The target is acyl carrier protein from Actinomycetes.

Target sequence: MTVRDELAALVSAASDGEVSRAEVLAADSLPDIGVTSLTILRLVDAVEDRYGLALDLDADATFLHTLDGLVEHVTARADQR

Starting antibody Fv, numbered sequentially along each chain: VH: QVQLVQSGAEVKKPGSSVKVSCKASGGSFDIITISWVRQAPGQGLEWMGWIILNFGITNYAQKFQGRVIITADESSNTAYMELNSLKSEDTAVYYCAKGRPFFKSLSGPTIIYLPSIWGQGTMVTVSS VL: DIVLTQTPLSLPVSLGDQASISCRSSQSLLHSNGKTYLHWYLQKPGQSPKLLIYKVSIRFSGVPDRFSGSGSGTDFTLKISRVEAEDLGVYFCSQTDESNVITFGAGTKLELK

All structures and binding outcomes described here are computed predictions, not measurements.

## Design 1

Heavy-chain arginine 100 to isoleucine, with light-chain tyrosine 54 to phenylalanine, has a strongly unfavorable predicted effect on binding. Arg100, in CDR-H3, originally forms a salt bridge with target Glu48, and framework Tyr54 hydrogen-bonds to the same carboxylate. Neither replacement can supply these bonds, which may explain why the variant cannot be placed reliably.

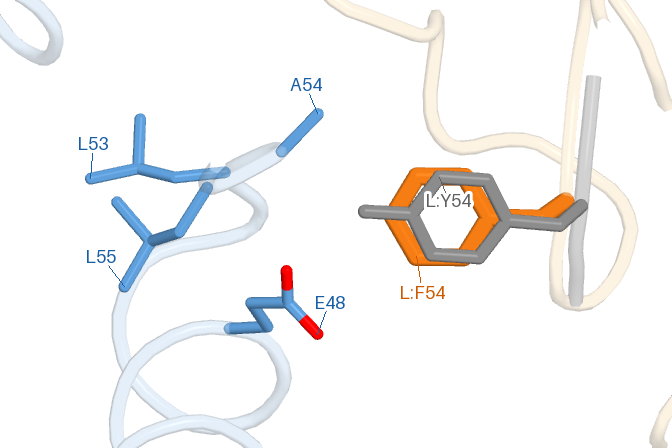
Light-chain tyrosine 54 (gray) to phenylalanine (orange), with target Glu48, Leu53, Ala54 and Leu55 (blue). These views use one predicted model apiece and draw its polar contacts as dashes; the discussion ignores those that don't recur across predictions.

## Design 2

For heavy-chain serine 105 to proline with light-chain tyrosine 54 to arginine, the computed verdict is worsened binding. Ser105 has no stable contact, whereas Tyr54 rests against target Glu48 and Ala54. The new binding mode is uncertain; losing the ring or constraining CDR-H3 could be responsible.

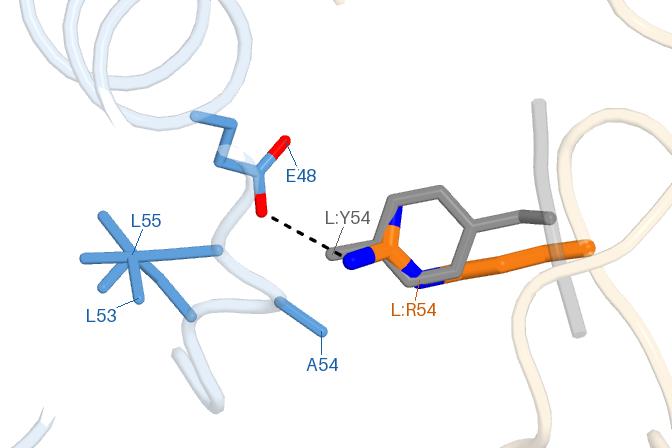
Light-chain tyrosine 54 to arginine, beside target Glu48 and Ala54.

## Design 3

With heavy-chain serine 28 to tyrosine and isoleucine 117 to valine, the antibody is expected to bind more avidly than the running best. In CDR-H1, Ser28 only grazes the target, while the larger Tyr28 lies against target Ala61 and Thr62. Val117 preserves contact with target Asp58. Neither mutation is tested alone, and both carry forward.

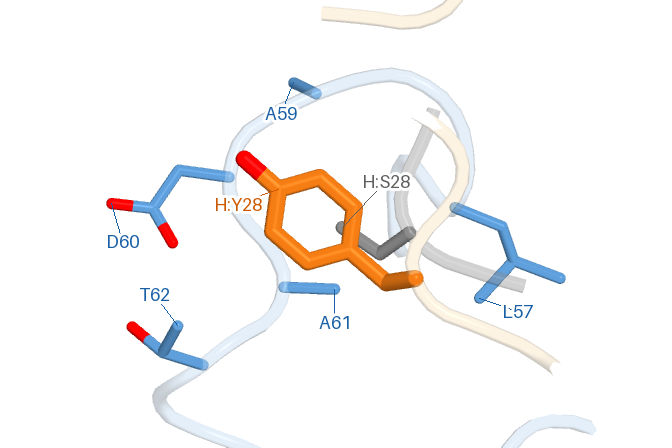
Heavy-chain serine 28 to tyrosine, beside target Ala61 and Thr62.

## Design 4

Comparing heavy-chain phenylalanine 29 to methionine plus arginine 100 to glycine with the running best gives the latter a large predicted advantage. Phe29 covers target Ile40, Leu41 and Leu57, and Arg100 pairs with target Asp45 and Glu48. No dependable complex emerges, plausibly because aromatic packing and charge pairing are removed together.

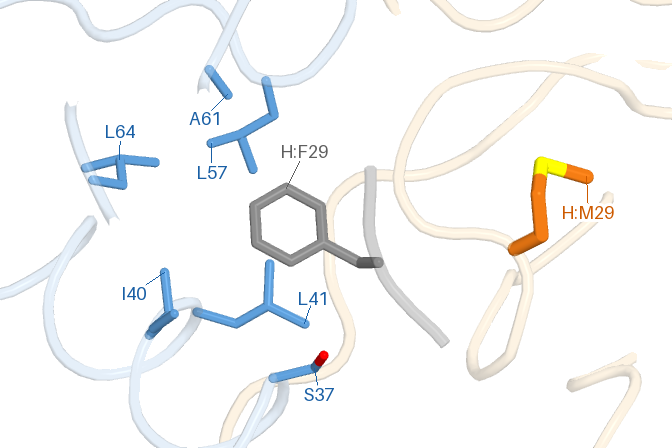
Heavy-chain phenylalanine 29 to methionine, superposed on the earlier pose, with target Ile40, Leu41 and Leu57.

## Design 5

Heavy-chain phenylalanine 29 to glutamate with light-chain lysine 35 to arginine looks like a large step backward in predicted binding. The variant's placement is unresolved. Arginine could in principle retain Lys35's salt bridge to target Asp49, so the likelier cause is a carboxylate facing the hydrophobic patch under Phe29.

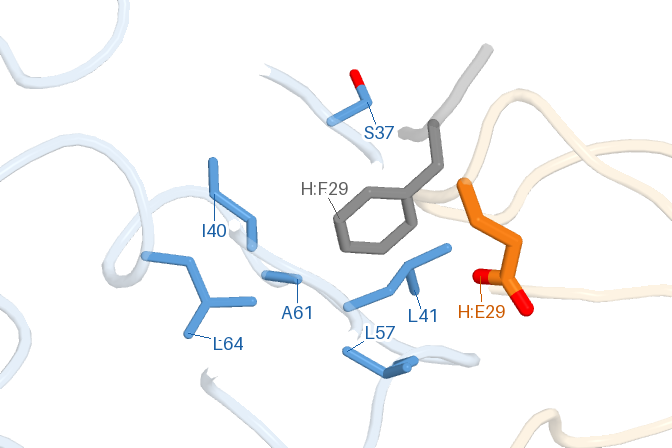
Heavy-chain phenylalanine 29 to glutamate, near target Ile40, Leu41 and Leu57.

## Design 6

The modelled effect of light-chain lysine 55 to asparagine and serine 61 to glutamate is highly unfavorable for binding. In the running best, these CDR-L2 residues form a salt bridge to target Asp49 and a hydrogen bond to target Asp56, respectively. The variant has no reliable pose; a more negative loop probably suits this acidic surface poorly.

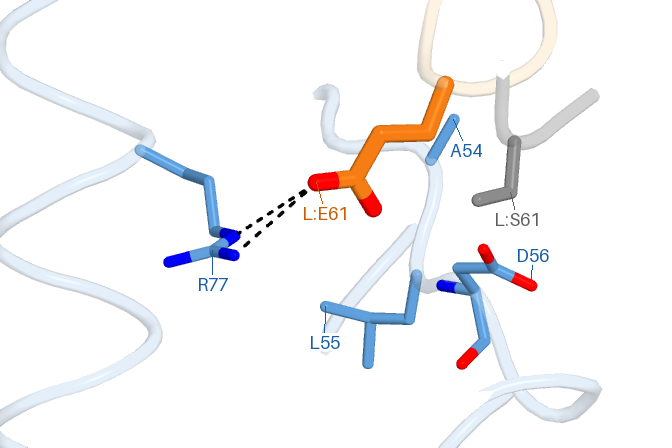
Light-chain serine 61 to glutamate, near target Asp56 and Arg77.

## Design 7

With heavy-chain proline 101 to tryptophan and proline 109 to glutamine, predicted binding worsens. Pro101 sits against target Leu41, but the bulky tryptophan merely brushes target Asp45, suggesting a poor fit. Position 109 remains in marginal contact with target Arg42.

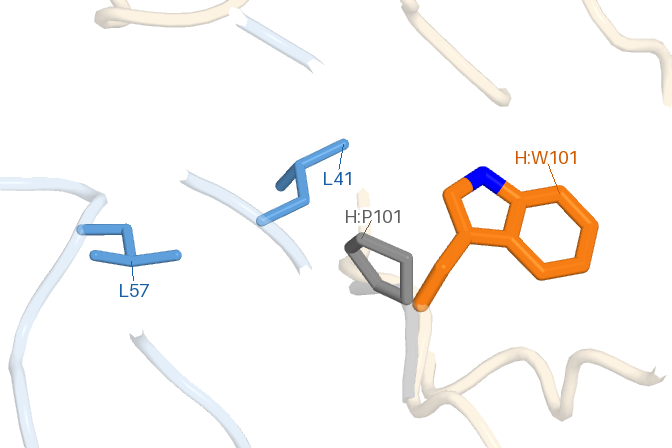
Heavy-chain proline 101 to tryptophan, with target Leu41 and Leu57.

## Design 8

The antibody carrying heavy-chain proline 101 to valine and phenylalanine 102 to tyrosine is predicted to bind less avidly than the running best. Val101 scarcely reaches target Leu41, while Tyr102 keeps the contact with target Asp45. Heavy-chain Phe103 and Leu106 lose backbone hydrogen bonds to the target, and new light-chain salt bridges apparently do not compensate.

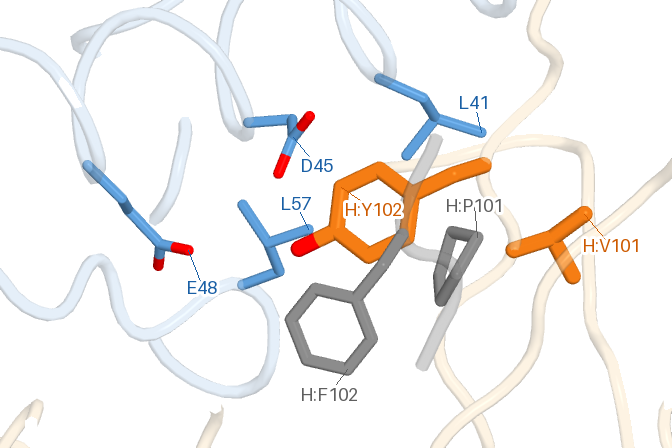
Heavy-chain proline 101 to valine and phenylalanine 102 to tyrosine, near target Leu41 and Asp45.

## Design 9

Heavy-chain tyrosine 28 to serine plus leucine 106 to isoleucine roughly ties with the running best in predicted binding. Ser28 gives up target Thr62 but hydrogen-bonds to the target Ala61 backbone. Ile106 loses a backbone hydrogen bond to target Arg42 while adding packing against target Leu10 and Ala13. These exchanges may cancel, and neither mutation is kept.

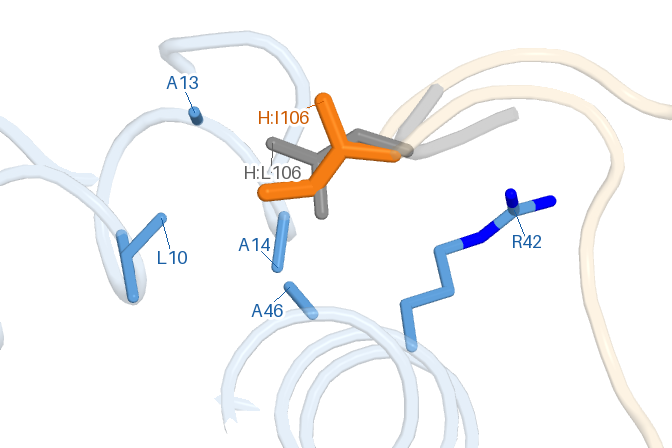
Heavy-chain leucine 106 to isoleucine, with target Leu10, Ala13, Ala14, Arg42 and Ala46.

## Design 10

Heavy-chain threonine 110 to proline with light-chain aspartate 97 to threonine looks like an improvement in modelled binding. Neither original residue contacts the target steadily, and of the replacements only Pro110 skims it, at Leu38. Heavy-chain Asp30 gains a hydrogen bond to target Ser37, but other contacts lapse, leaving no clear explanation. Both mutations are retained.

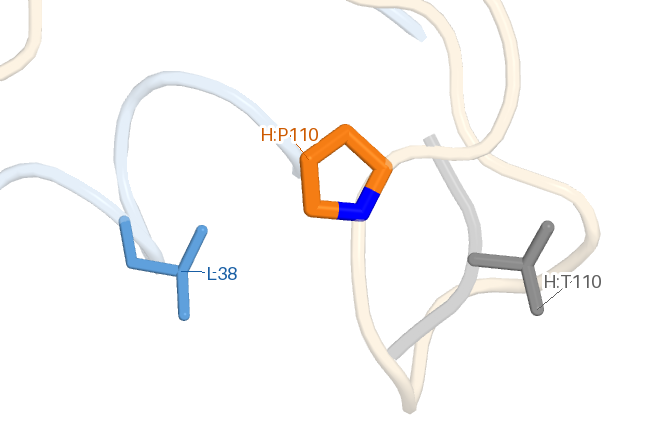
Heavy-chain threonine 110 to proline near target Leu38, with the earlier antibody superposed on the new pose.

## Design 11

Heavy-chain glycine 108 to proline, with light-chain phenylalanine 60 to histidine, has a favorable computed effect on binding. Locally, contact decreases: Pro108 loses glycine's backbone hydrogen bond to target Arg42, and His60 only grazes target Asp56, against which Phe60 rests. However, heavy-chain Arg100 gains a hydrogen bond to the target Leu55 backbone, and heavy-chain Pro101 and Ile111 reach target Leu57 and Leu38, respectively. Proline may favor a better-fitting CDR-H3 shape. Both mutations carry forward.

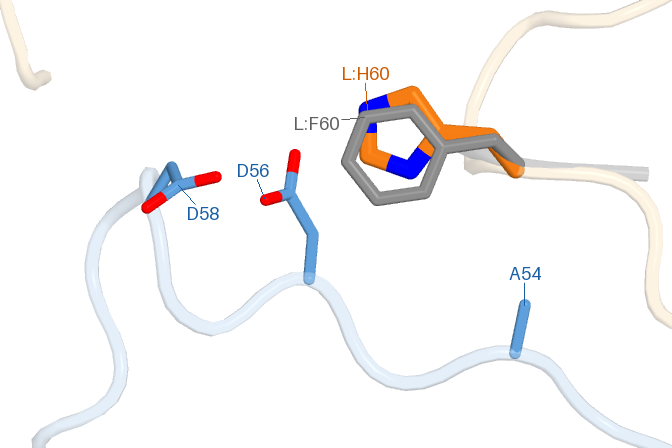
Light-chain phenylalanine 60 to histidine, with target Ala54, Asp56 and Asp58.

## Design 12

For heavy-chain tyrosine 28 to serine and leucine 114 to proline, the predicted verdict is greatly worsened binding. Beforehand, Tyr28 contacts target Asp60 and Thr62, and Leu114 has no stable partner; afterward, the complex is poorly defined. Because Ser28 is tolerated in design 9, backbone distortion by Pro114 is the stronger suspect.

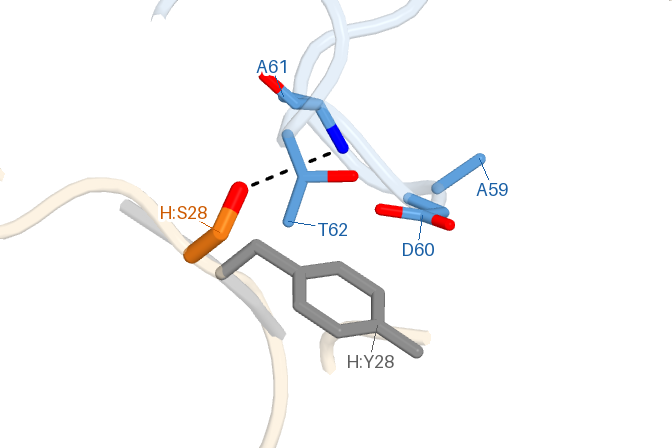
Heavy-chain tyrosine 28 to serine, beside target Asp60, Ala61 and Thr62.

## Design 13

With heavy-chain arginine 100 to glutamine and light-chain lysine 55 to arginine, the antibody is expected to bind far less avidly than the running best. Neutral Gln100 loses the bonds to target Glu48 and the Leu55 backbone, and light-chain Tyr54 also releases Glu48. The salt bridge from position 55 shifts from target Asp45 to Glu48, apparently an inadequate substitute.

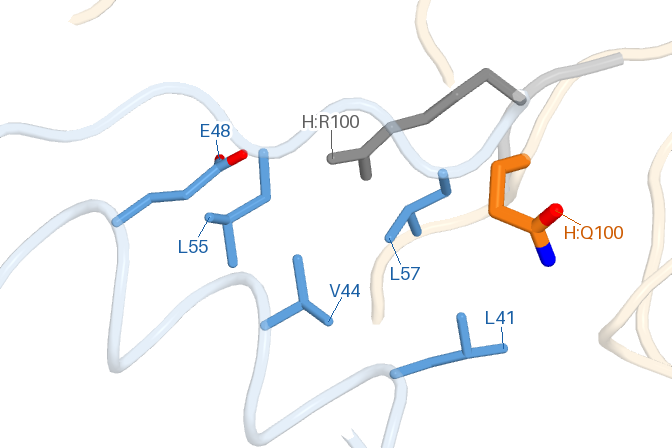
Heavy-chain arginine 100 to glutamine, with target Glu48, Leu55 and Leu57.

## Design 14

Against the running best, heavy-chain glycine 99 to methionine plus leucine 114 to alanine holds the advantage in predicted binding. Neither position contacts the target steadily, before or after. Light-chain Lys35 gains a salt bridge to target Asp45, while heavy-chain Ile111 leaves target Leu38. The benefit may arise indirectly through CDR-H3 conformation, and both mutations are kept.

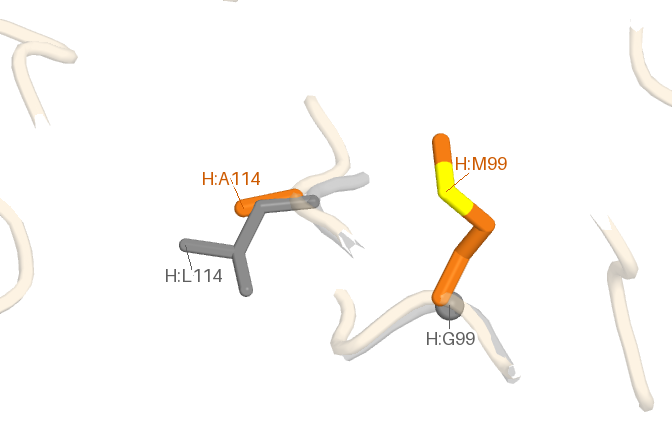
Heavy-chain glycine 99 to methionine and leucine 114 to alanine, with no target residue near enough to draw.

## Design 15

Heavy-chain leucine 106 to tyrosine with light-chain lysine 55 to asparagine looks like a major setback for predicted binding. Position 106 touches the target only lightly with either side chain. Asn55 loses the salt bridge to target Asp45, and heavy-chain Tyr28 and Arg100 lose hydrogen bonds. As in design 6, the missing positive charge is a plausible cause, though not an isolated one.

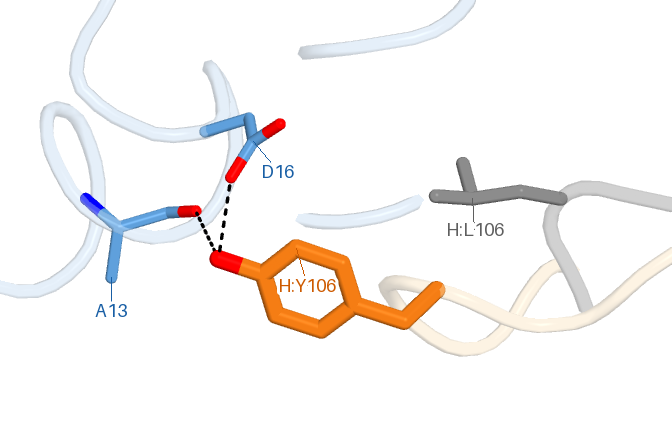
Heavy-chain leucine 106 to tyrosine near target Ala13 and Asp16, with the earlier antibody superposed on the new pose.

## What the predictions favor

Design 14 is the overall best, with far better predicted binding than the starting antibody. It combines the mutations of designs 3, 10, 11 and 14.

Final sequence: VH: QVQLVQSGAEVKKPGSSVKVSCKASGGYFDIITISWVRQAPGQGLEWMGWIILNFGITNYAQKFQGRVIITADESSNTAYMELNSLKSEDTAVYYCAKMRPFFKSLSPPPIIYAPSVWGQGTMVTVSS VL: DIVLTQTPLSLPVSLGDQASISCRSSQSLLHSNGKTYLHWYLQKPGQSPKLLIYKVSIRHSGVPDRFSGSGSGTDFTLKISRVEAEDLGVYFCSQTTESNVITFGAGTKLELK

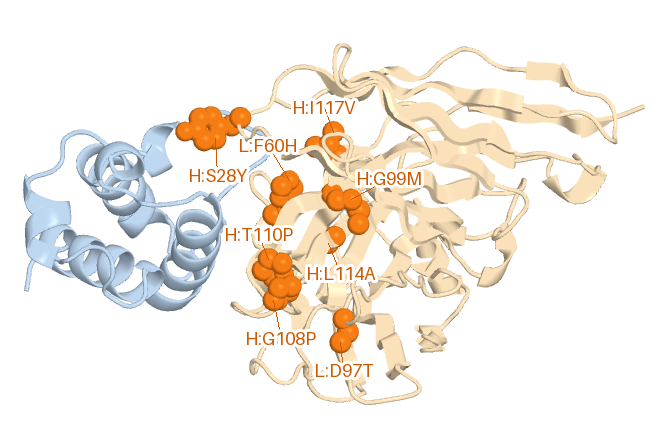
The final complex, with the target pale blue, the antibody pale orange and the mutated side chains as orange spheres.

The predictions favor positive charges and hydrogen-bond donors facing the target's acidic residues. Heavy-chain Arg100 and light-chain Tyr54 hold target Glu48, light-chain Lys35 and Lys55 between them engage target Asp45 and Asp49, and heavy-chain Lys98 pairs with target Asp58.

Target Leu38, Leu41 and Leu57 suit aromatic or compact nonpolar partners, supplied by heavy-chain Phe29, Pro101, Phe103, Pro110 and Ile111. Heavy-chain Tyr28 extends the interface to target Ala61, Thr62 and His65, although serine can be tolerated there.

Prolines at heavy-chain 108 and 110 accompany predicted gains, whereas those at 105 and 114 accompany losses. The predictions also argue against removing the charge of heavy-chain Arg100 or light-chain Lys55, replacing heavy-chain Phe29, heavy-chain Pro101 or light-chain Tyr54, and placing glutamate against the hydrophobic or acidic patches. Because the mutations come in pairs, these single-position preferences remain inferences.